User: The target is an ArsR family transcriptional regulator.

Target sequence: MASPAREFDTAGASSAPAGSLGRDEAETLARTLRAVADPTRLQVLSIISHSPDGEITVGDLAQHLGLRQPTVSHHLRIMVGDGLLARDQRGRNAWYSIVESRRADIADLIR

Starting binder sequence: PEFTEELFEEMVSKLAQGPEAFKEFLRRLLGGASDKFIEEVVEDAEEMKRVSSVREGAELAIDMIEEALNQ

Structure prediction before any mutation:
């Protein structure tokens, strides 16, 4: 799942073997996996990561995916709420990008 | 309408049956809503069902309905 699990090698579980996943880390990973367990969301992440400057609008995403904007906006809203994406309102258009602190986890999932 | 867990599961069931069952369900649920609005909800929920899941489709439908009711 993750590439060299540097972030997970130092799990903080006091009674568990060194390097094992701590409870808090396991809960965070589980939330991330549930949040991305959707083909459309995985495509959204992939498209954003390959977009210029690592960001994109709803309209351009919908065009790339061949989907209606409400479908894409629904996923984006959920992904922002899950802490995977950041939303930056610029006039009439909102721009979406992958949250920097989550980028390594996401890169391992989608390439 | 109040979107209880029971109502949500009924929405999921009707959407899973297909667009006509879901449309009829929405007409009963939203007695005063326009046919145009109901068709939009059905179209978007059906697309979400196709590309993600029936449960996500029901969630999108609820979002659209709640937005319309909060106007």
């Amino acid at each position: 799942m993750a590439s060299p699990a540097r972030e997970f090698d130092t799990a903080g579980a006091s009674s568990a073997p060194a390097g094992s996943l701590g409870r808090d880390e396991a809960e965070t990973l589980a939330r991330t996996l549930r949040a991305v367990a959707d083909p459309t969301r995985l495509q959204v992440l992939s498209i954003i990561s390959h977009s210029p400057d690592g960001e994109i609008t709803v309209g351009d995403l919908a065009q790339h995916l061949g989907l209606r904007q409400p479908t894409v906006s629904h996923h984006l809203r959920i992904m922002v709420g899950d802490g995977l994406l950041a939303r930056d309102q610029r006039g009439r258009n909102a721009w979406y990008s992958i949250v920097e602190s989550r980028r390594a986890d996401i890169a391992d999932l989608i390439r | 309408p109040e979107f209880t867990e029971e109502l949500f599961e009924e929405m999921v069931s009707k959407l899973a049956q297909g667009p006509e069952a879901f449309k009829e369900f929405l007409r009963r649920l939203l007695g005063g809503a326009s046919d145009k609005f109901i068709e939009e909800v059905v179209e978007d929920a059906e697309e979400m069902k196709r590309v993600s899941s029936v449960r996500e489709g029901a969630e999108l439908a609820i979002d659209m309905i709640e937005e319309a009711l909060n106007q």

Every structure and binding effect here, however plausible, is predicted rather than measured.

What happens to binding when the binder carries D to Y at position 44, in helix 3, and D to L at position 63, in helix 4?

Reply: Binding probably deteriorates. In the starting binder, D44 rests against target R68 and P70 and forms a salt bridge with that arginine, while D63 hydrogen-bonds to target H74 and pairs with R77. The candidate has no reliable bound arrangement. Removing two acids that face arginines is a plausible cause, but neither swap can be blamed alone. The starting design remains the parent, on which further swaps are made.

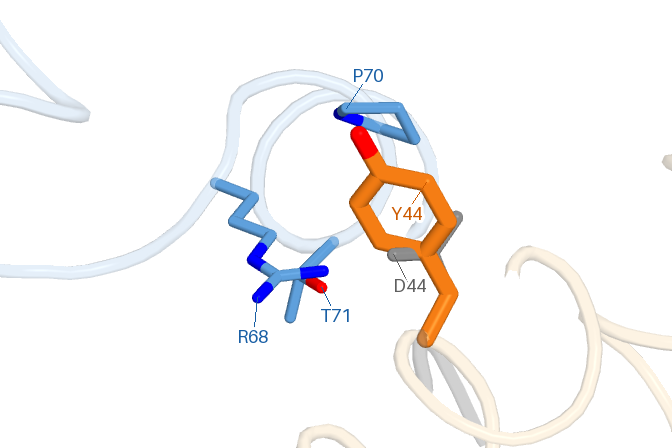
D to Y at binder position 44, with the old side chain gray, the new one orange, and target R68, P70 and T71 blue. Here and below, any dashes link polar atoms that lie close in one sampled model; the discussion ignores those that don't recur across predictions.

User: If the binder had just D to E at position 63, would it lose grip on the target?

Reply: No, its predicted grip stays about the same. Glutamate keeps the hydrogen bond to target H74 and the salt bridge with R77, and its longer chain also leans on that arginine. Either acid seems to serve here. The parent is unchanged.

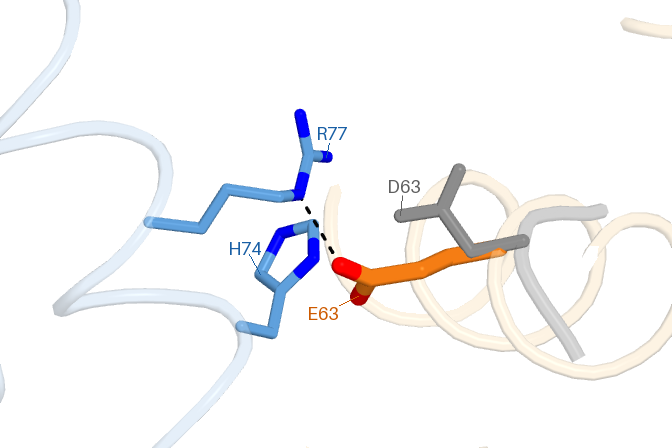
D to E at binder position 63, beside target H74 and R77.

User: Say we put M to L at position 64 into helix 4. Gain, loss, or no real change?

Reply: A predicted gain. Binder M64 has no consistent contact with the target, and L64 only grazes target P70. So small a contact hardly explains the result, though leucine might help the binder's own helices settle together. This candidate becomes the parent.

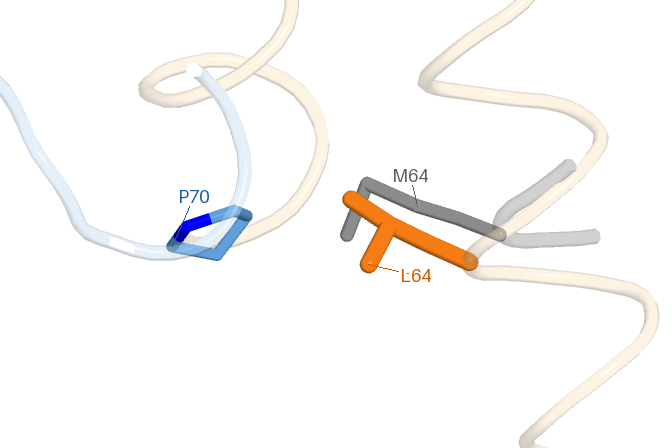
M to L at binder position 64, near target P70.

User: Should I expect D to N at position 44, together with D to E at position 63, to boost binding?

Reply: Yes, a boost is predicted. Binder N44 gives up the salt bridge with target R68 and only brushes R68, P70 and T71. Binder E63 retains the links to target H74 and R77 and adds packing against the histidine. Elsewhere, binder S52 regains a hydrogen bond to target T40, while binder L60 slips off H74.

The swap at 63 made little difference in an earlier parent, which hints at a role for N44 or the combination, but N44 is not tested alone. Both swaps carry forward.

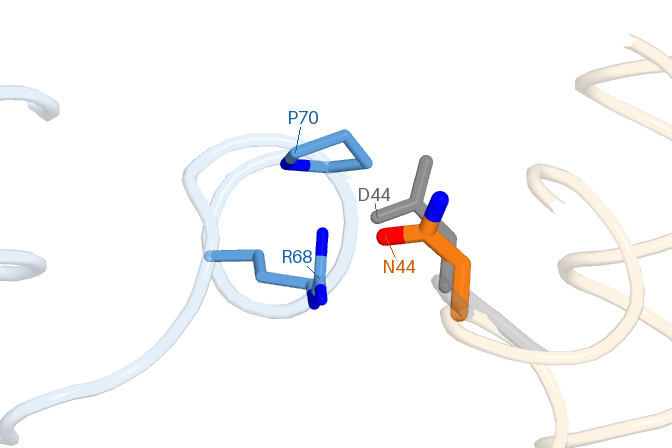
D to N at binder position 44, with target R68 and P70.

User: Up, down, or flat: how does M to A at position 48, in helix 3, affect binding?

Reply: Down, by prediction. Binder M48 lies across target T71, H74 and H75, whereas alanine scarcely reaches T71. Binder E56 and L60 pick up contacts with target H75 and H74, respectively, but these apparently cannot replace methionine's long, nonpolar side chain. The parent keeps M48.

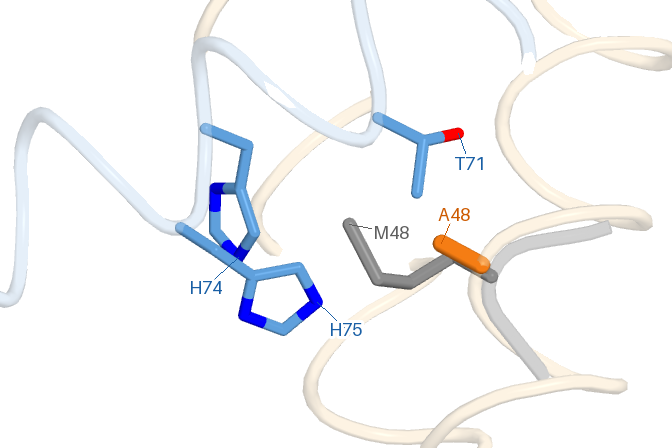
M to A at binder position 48, facing target T71, H74 and H75.

User: With E to R at position 66, in helix 4, is binding tightened or loosened?

Reply: Seemingly neither, as modelled. Neither side chain makes a lasting contact with the target, which may be why even reversing the charge matters so little. The swap is not kept.

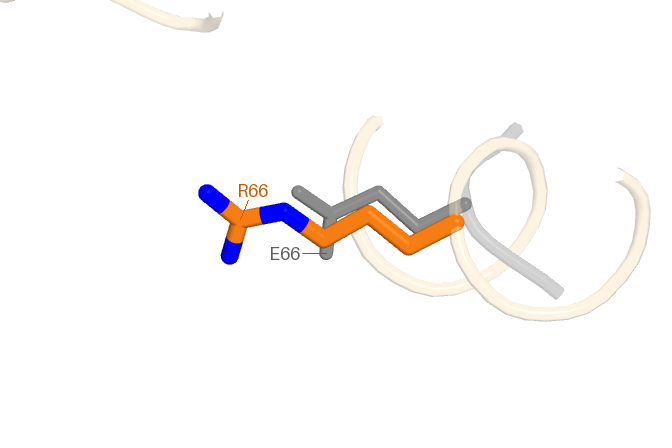
E to R at binder position 66, with no target residue close enough to draw.

User: What happens to binding with S to H at position 52, in helix 3?

Reply: It is predicted to deteriorate sharply. Binder S52 hydrogen-bonds to target D38, T40 and H75. Histidine presses against D38 and H75 but keeps only the bond to D38. Its neighbours suffer too: binder V51 loses its hold on target T40 and L67, and binder E56 loses its salt bridge with target R41. The ring appears too bulky for this polar site, and S52 stays.

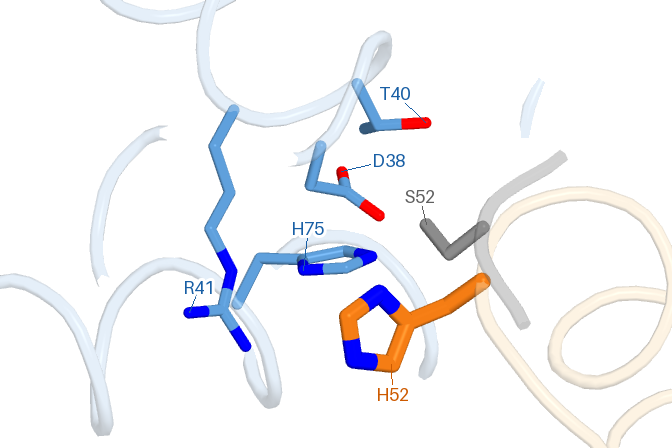
S to H at binder position 52, among target D38, T40, R41 and H75.

User: If a candidate had L to D at position 60, in helix 4, would it lose grip?

Reply: Yes, its grip is expected to loosen greatly. The parent's L60 sits against target P70, while the candidate cannot be placed on the target with confidence. Leucine suits proline's nonpolar ring, and a charged aspartate would probably pay heavily for shedding water there. L60 is retained.

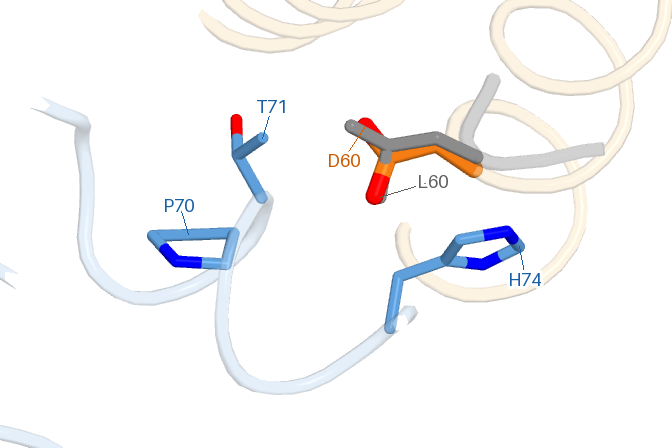
L to D at binder position 60, near target P70, T71 and H74.

User: Say we engineer E to S at position 47 into helix 3. Gain, loss, or no real change?

Reply: A large computed loss. Binder E47 lies along target L67 and R68, hydrogen-bonding to the backbone of R68 and to T71. With serine, no dependable complex emerges. It is probably too short to reach those partners, and it lacks the carboxylate that accepts hydrogen bonds so well. The parent keeps E47.

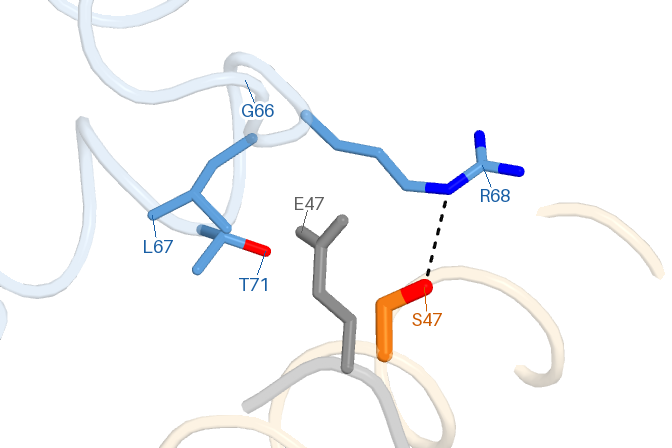
E to S at binder position 47, beside target G66, L67, R68 and T71.

User: Should I expect M to E at position 48 to boost binding?

Reply: No, expect a steep decline. The parent's methionine covers target T71, H74 and H75, but how the glutamate candidate would dock is uncertain. Taken with the alanine result, this suggests that the position needs nonpolar character as well as reach. The swap is dropped.

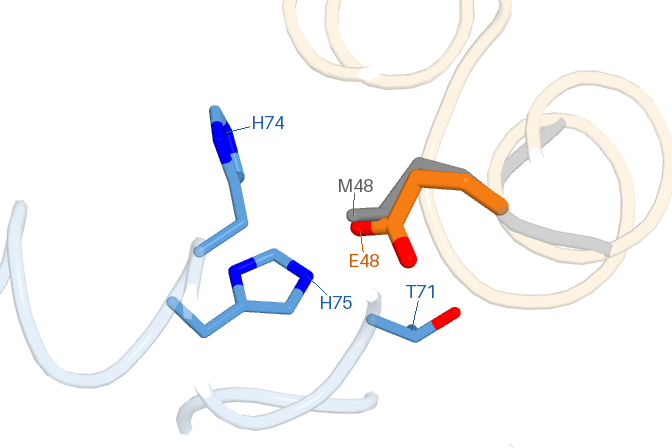
M to E at binder position 48, laid onto the parent's pose, with target T71, H74 and H75.

User: Up, down, or flat: what does V to L at position 51, in helix 3, do to binding?

Reply: Far down, in the predictions. Binder V51 touches target L67 and hydrogen-bonds through its backbone to target T40. Leucine still meets L67, but the backbone bond disappears, as do the bonds from binder S52 to target T40 and H75. Binder L60 gains contact with target H74, evidently without compensating. The larger side chain may push this stretch of helix out of position, so V51 stays.

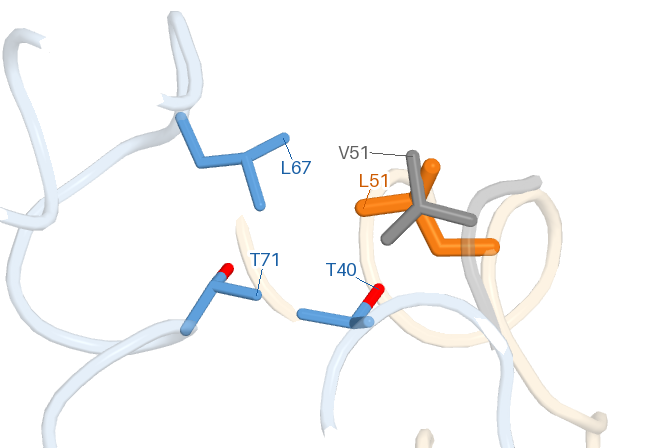
V to L at binder position 51, with target T40, L67 and T71.

User: With S to Y at position 52, is binding tightened or loosened?

Reply: Greatly loosened, by the look of the prediction. Serine bonds to target D38, T40 and H75, whereas tyrosine leaves the binder with no convincing placement. Both have a hydroxyl, but tyrosine holds it beyond a large ring, probably too far out for the same partners. The parent stands.

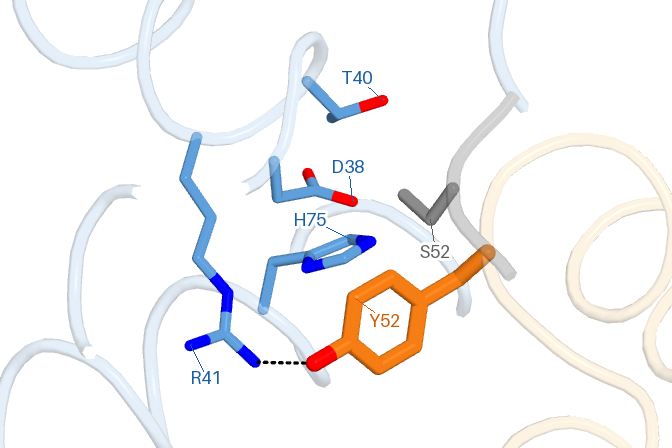
S to Y at binder position 52, among target D38, T40, R41 and H75.

User: What happens when the binder carries E to S at position 56, in helix 4?

Reply: Binding is predicted to improve. Binder E56 forms a salt bridge with target R41, and serine trades it for faint contacts with target D38, H74 and H75. In the starting design, E56 also lies near the negative charge of D38, so relief from repulsion may outweigh the lost bridge. This candidate becomes the parent, adding S56 to N44, E63 and L64.

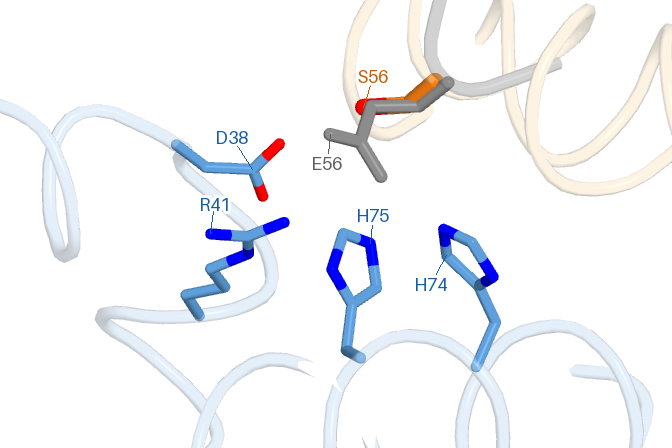
E to S at binder position 56, near target D38, R41, H74 and H75.

User: If that parent had S to A at position 52, would it lose grip?

Reply: Yes, its modelled grip loosens severely. Alanine cannot make serine's side-chain hydrogen bonds to target D38, T40 and H75, and merely skims D38 and H75. Binder V51 also lets go of target T40 and L67. Since alanine adds no bulk, the hydroxyl itself appears to matter. S52 is kept.

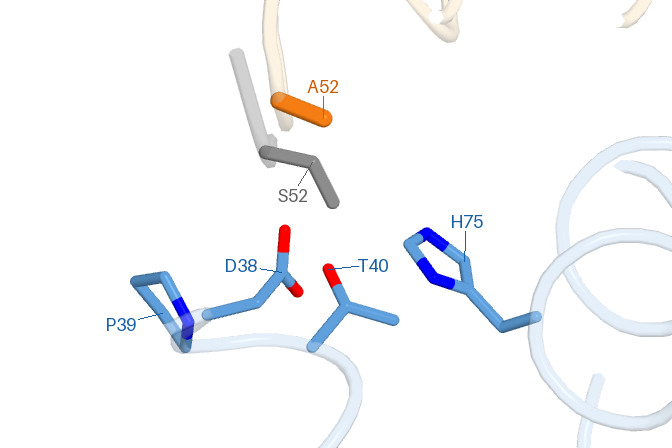
S to A at binder position 52, with target D38, P39, T40 and H75.

User: Say we combine E to Q at position 43 with E to V at position 47, both in helix 3. Gain, loss, or no real change?

Reply: A heavy predicted loss. In the parent, E43 forms a salt bridge with target R68, and E47 fits against target L67 and R68 while bonding to the R68 backbone and T71. The candidate yields no trustworthy binding geometry. Glutamine removes a charge, and valine's side chain cannot hydrogen-bond. The serine result makes position 47 a likely contributor, but the two effects are not separated. Neither swap is kept.

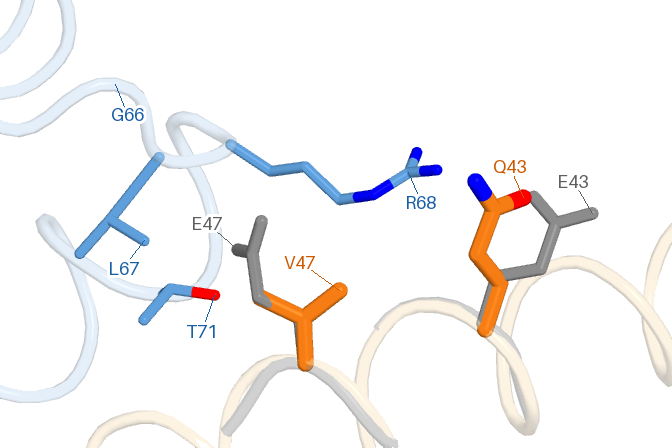
E to V at binder position 47 and E to Q at position 43, laid onto the parent's pose, with target G66, L67, R68 and T71.

User: Should I expect a boost from S to M at position 52 plus E to L at position 59, the latter in helix 4?

Reply: No, a large decline is expected. The parent's S52 hydrogen-bonds to target D38, T40 and H75, and its E59 to target H74. Both replacements are nonpolar, and the candidate's position on the target is unresolved. Losing serine could be enough, given the other swaps at 52, so the cost of changing E59 is unknown. The parent is unchanged.

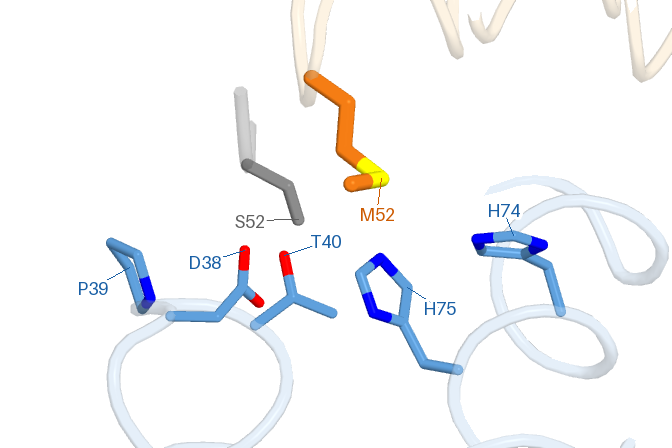
S to M at binder position 52, with target D38, P39, T40, H74 and H75.

User: Which design comes out best overall, and what does this target want from a binder?

Reply: The best design is: PEFTEELFEEMVSKLAQGPEAFKEFLRRLLGGASDKFIEEVVENAEEMKRVSSVRSGAELAIELIEEALNQ

It carries D to N at position 44, E to S at position 56, D to E at position 63 and M to L at position 64. Its predicted binding is far better than the starting design's, and its interface is modelled with confidence.

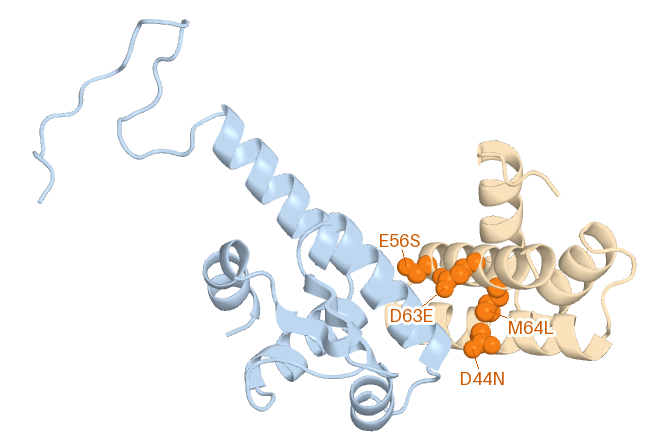
The whole final complex, with the target pale blue, the binder pale orange, and side chains that differ from the start as orange spheres.

The predictions favor a closely fitted helix 3. Binder position 47 wants a glutamate that reaches the target's R68 backbone and T71, and position 48 a long, nonpolar methionine over target T71, H74 and H75. A compact valine at 51 meets target L67 while its backbone bonds to T40. Serine at 52 offers both small size and a hydroxyl for target D38, T40 and H75.

Around that core, the favored binder sets L60 against target P70 and H74, with acids facing suitable partners: E43 by target R68, E59 by target H74 and E63 by target R77. Neutral N44 is accommodated beside target P70, serine is preferred to glutamate at binder position 56, and leucine to methionine at 64. The predictions argue against putting acids at binder positions 48 or 60, shortening 47 or 48, enlarging 51, and adding bulk or removing the hydroxyl at 52.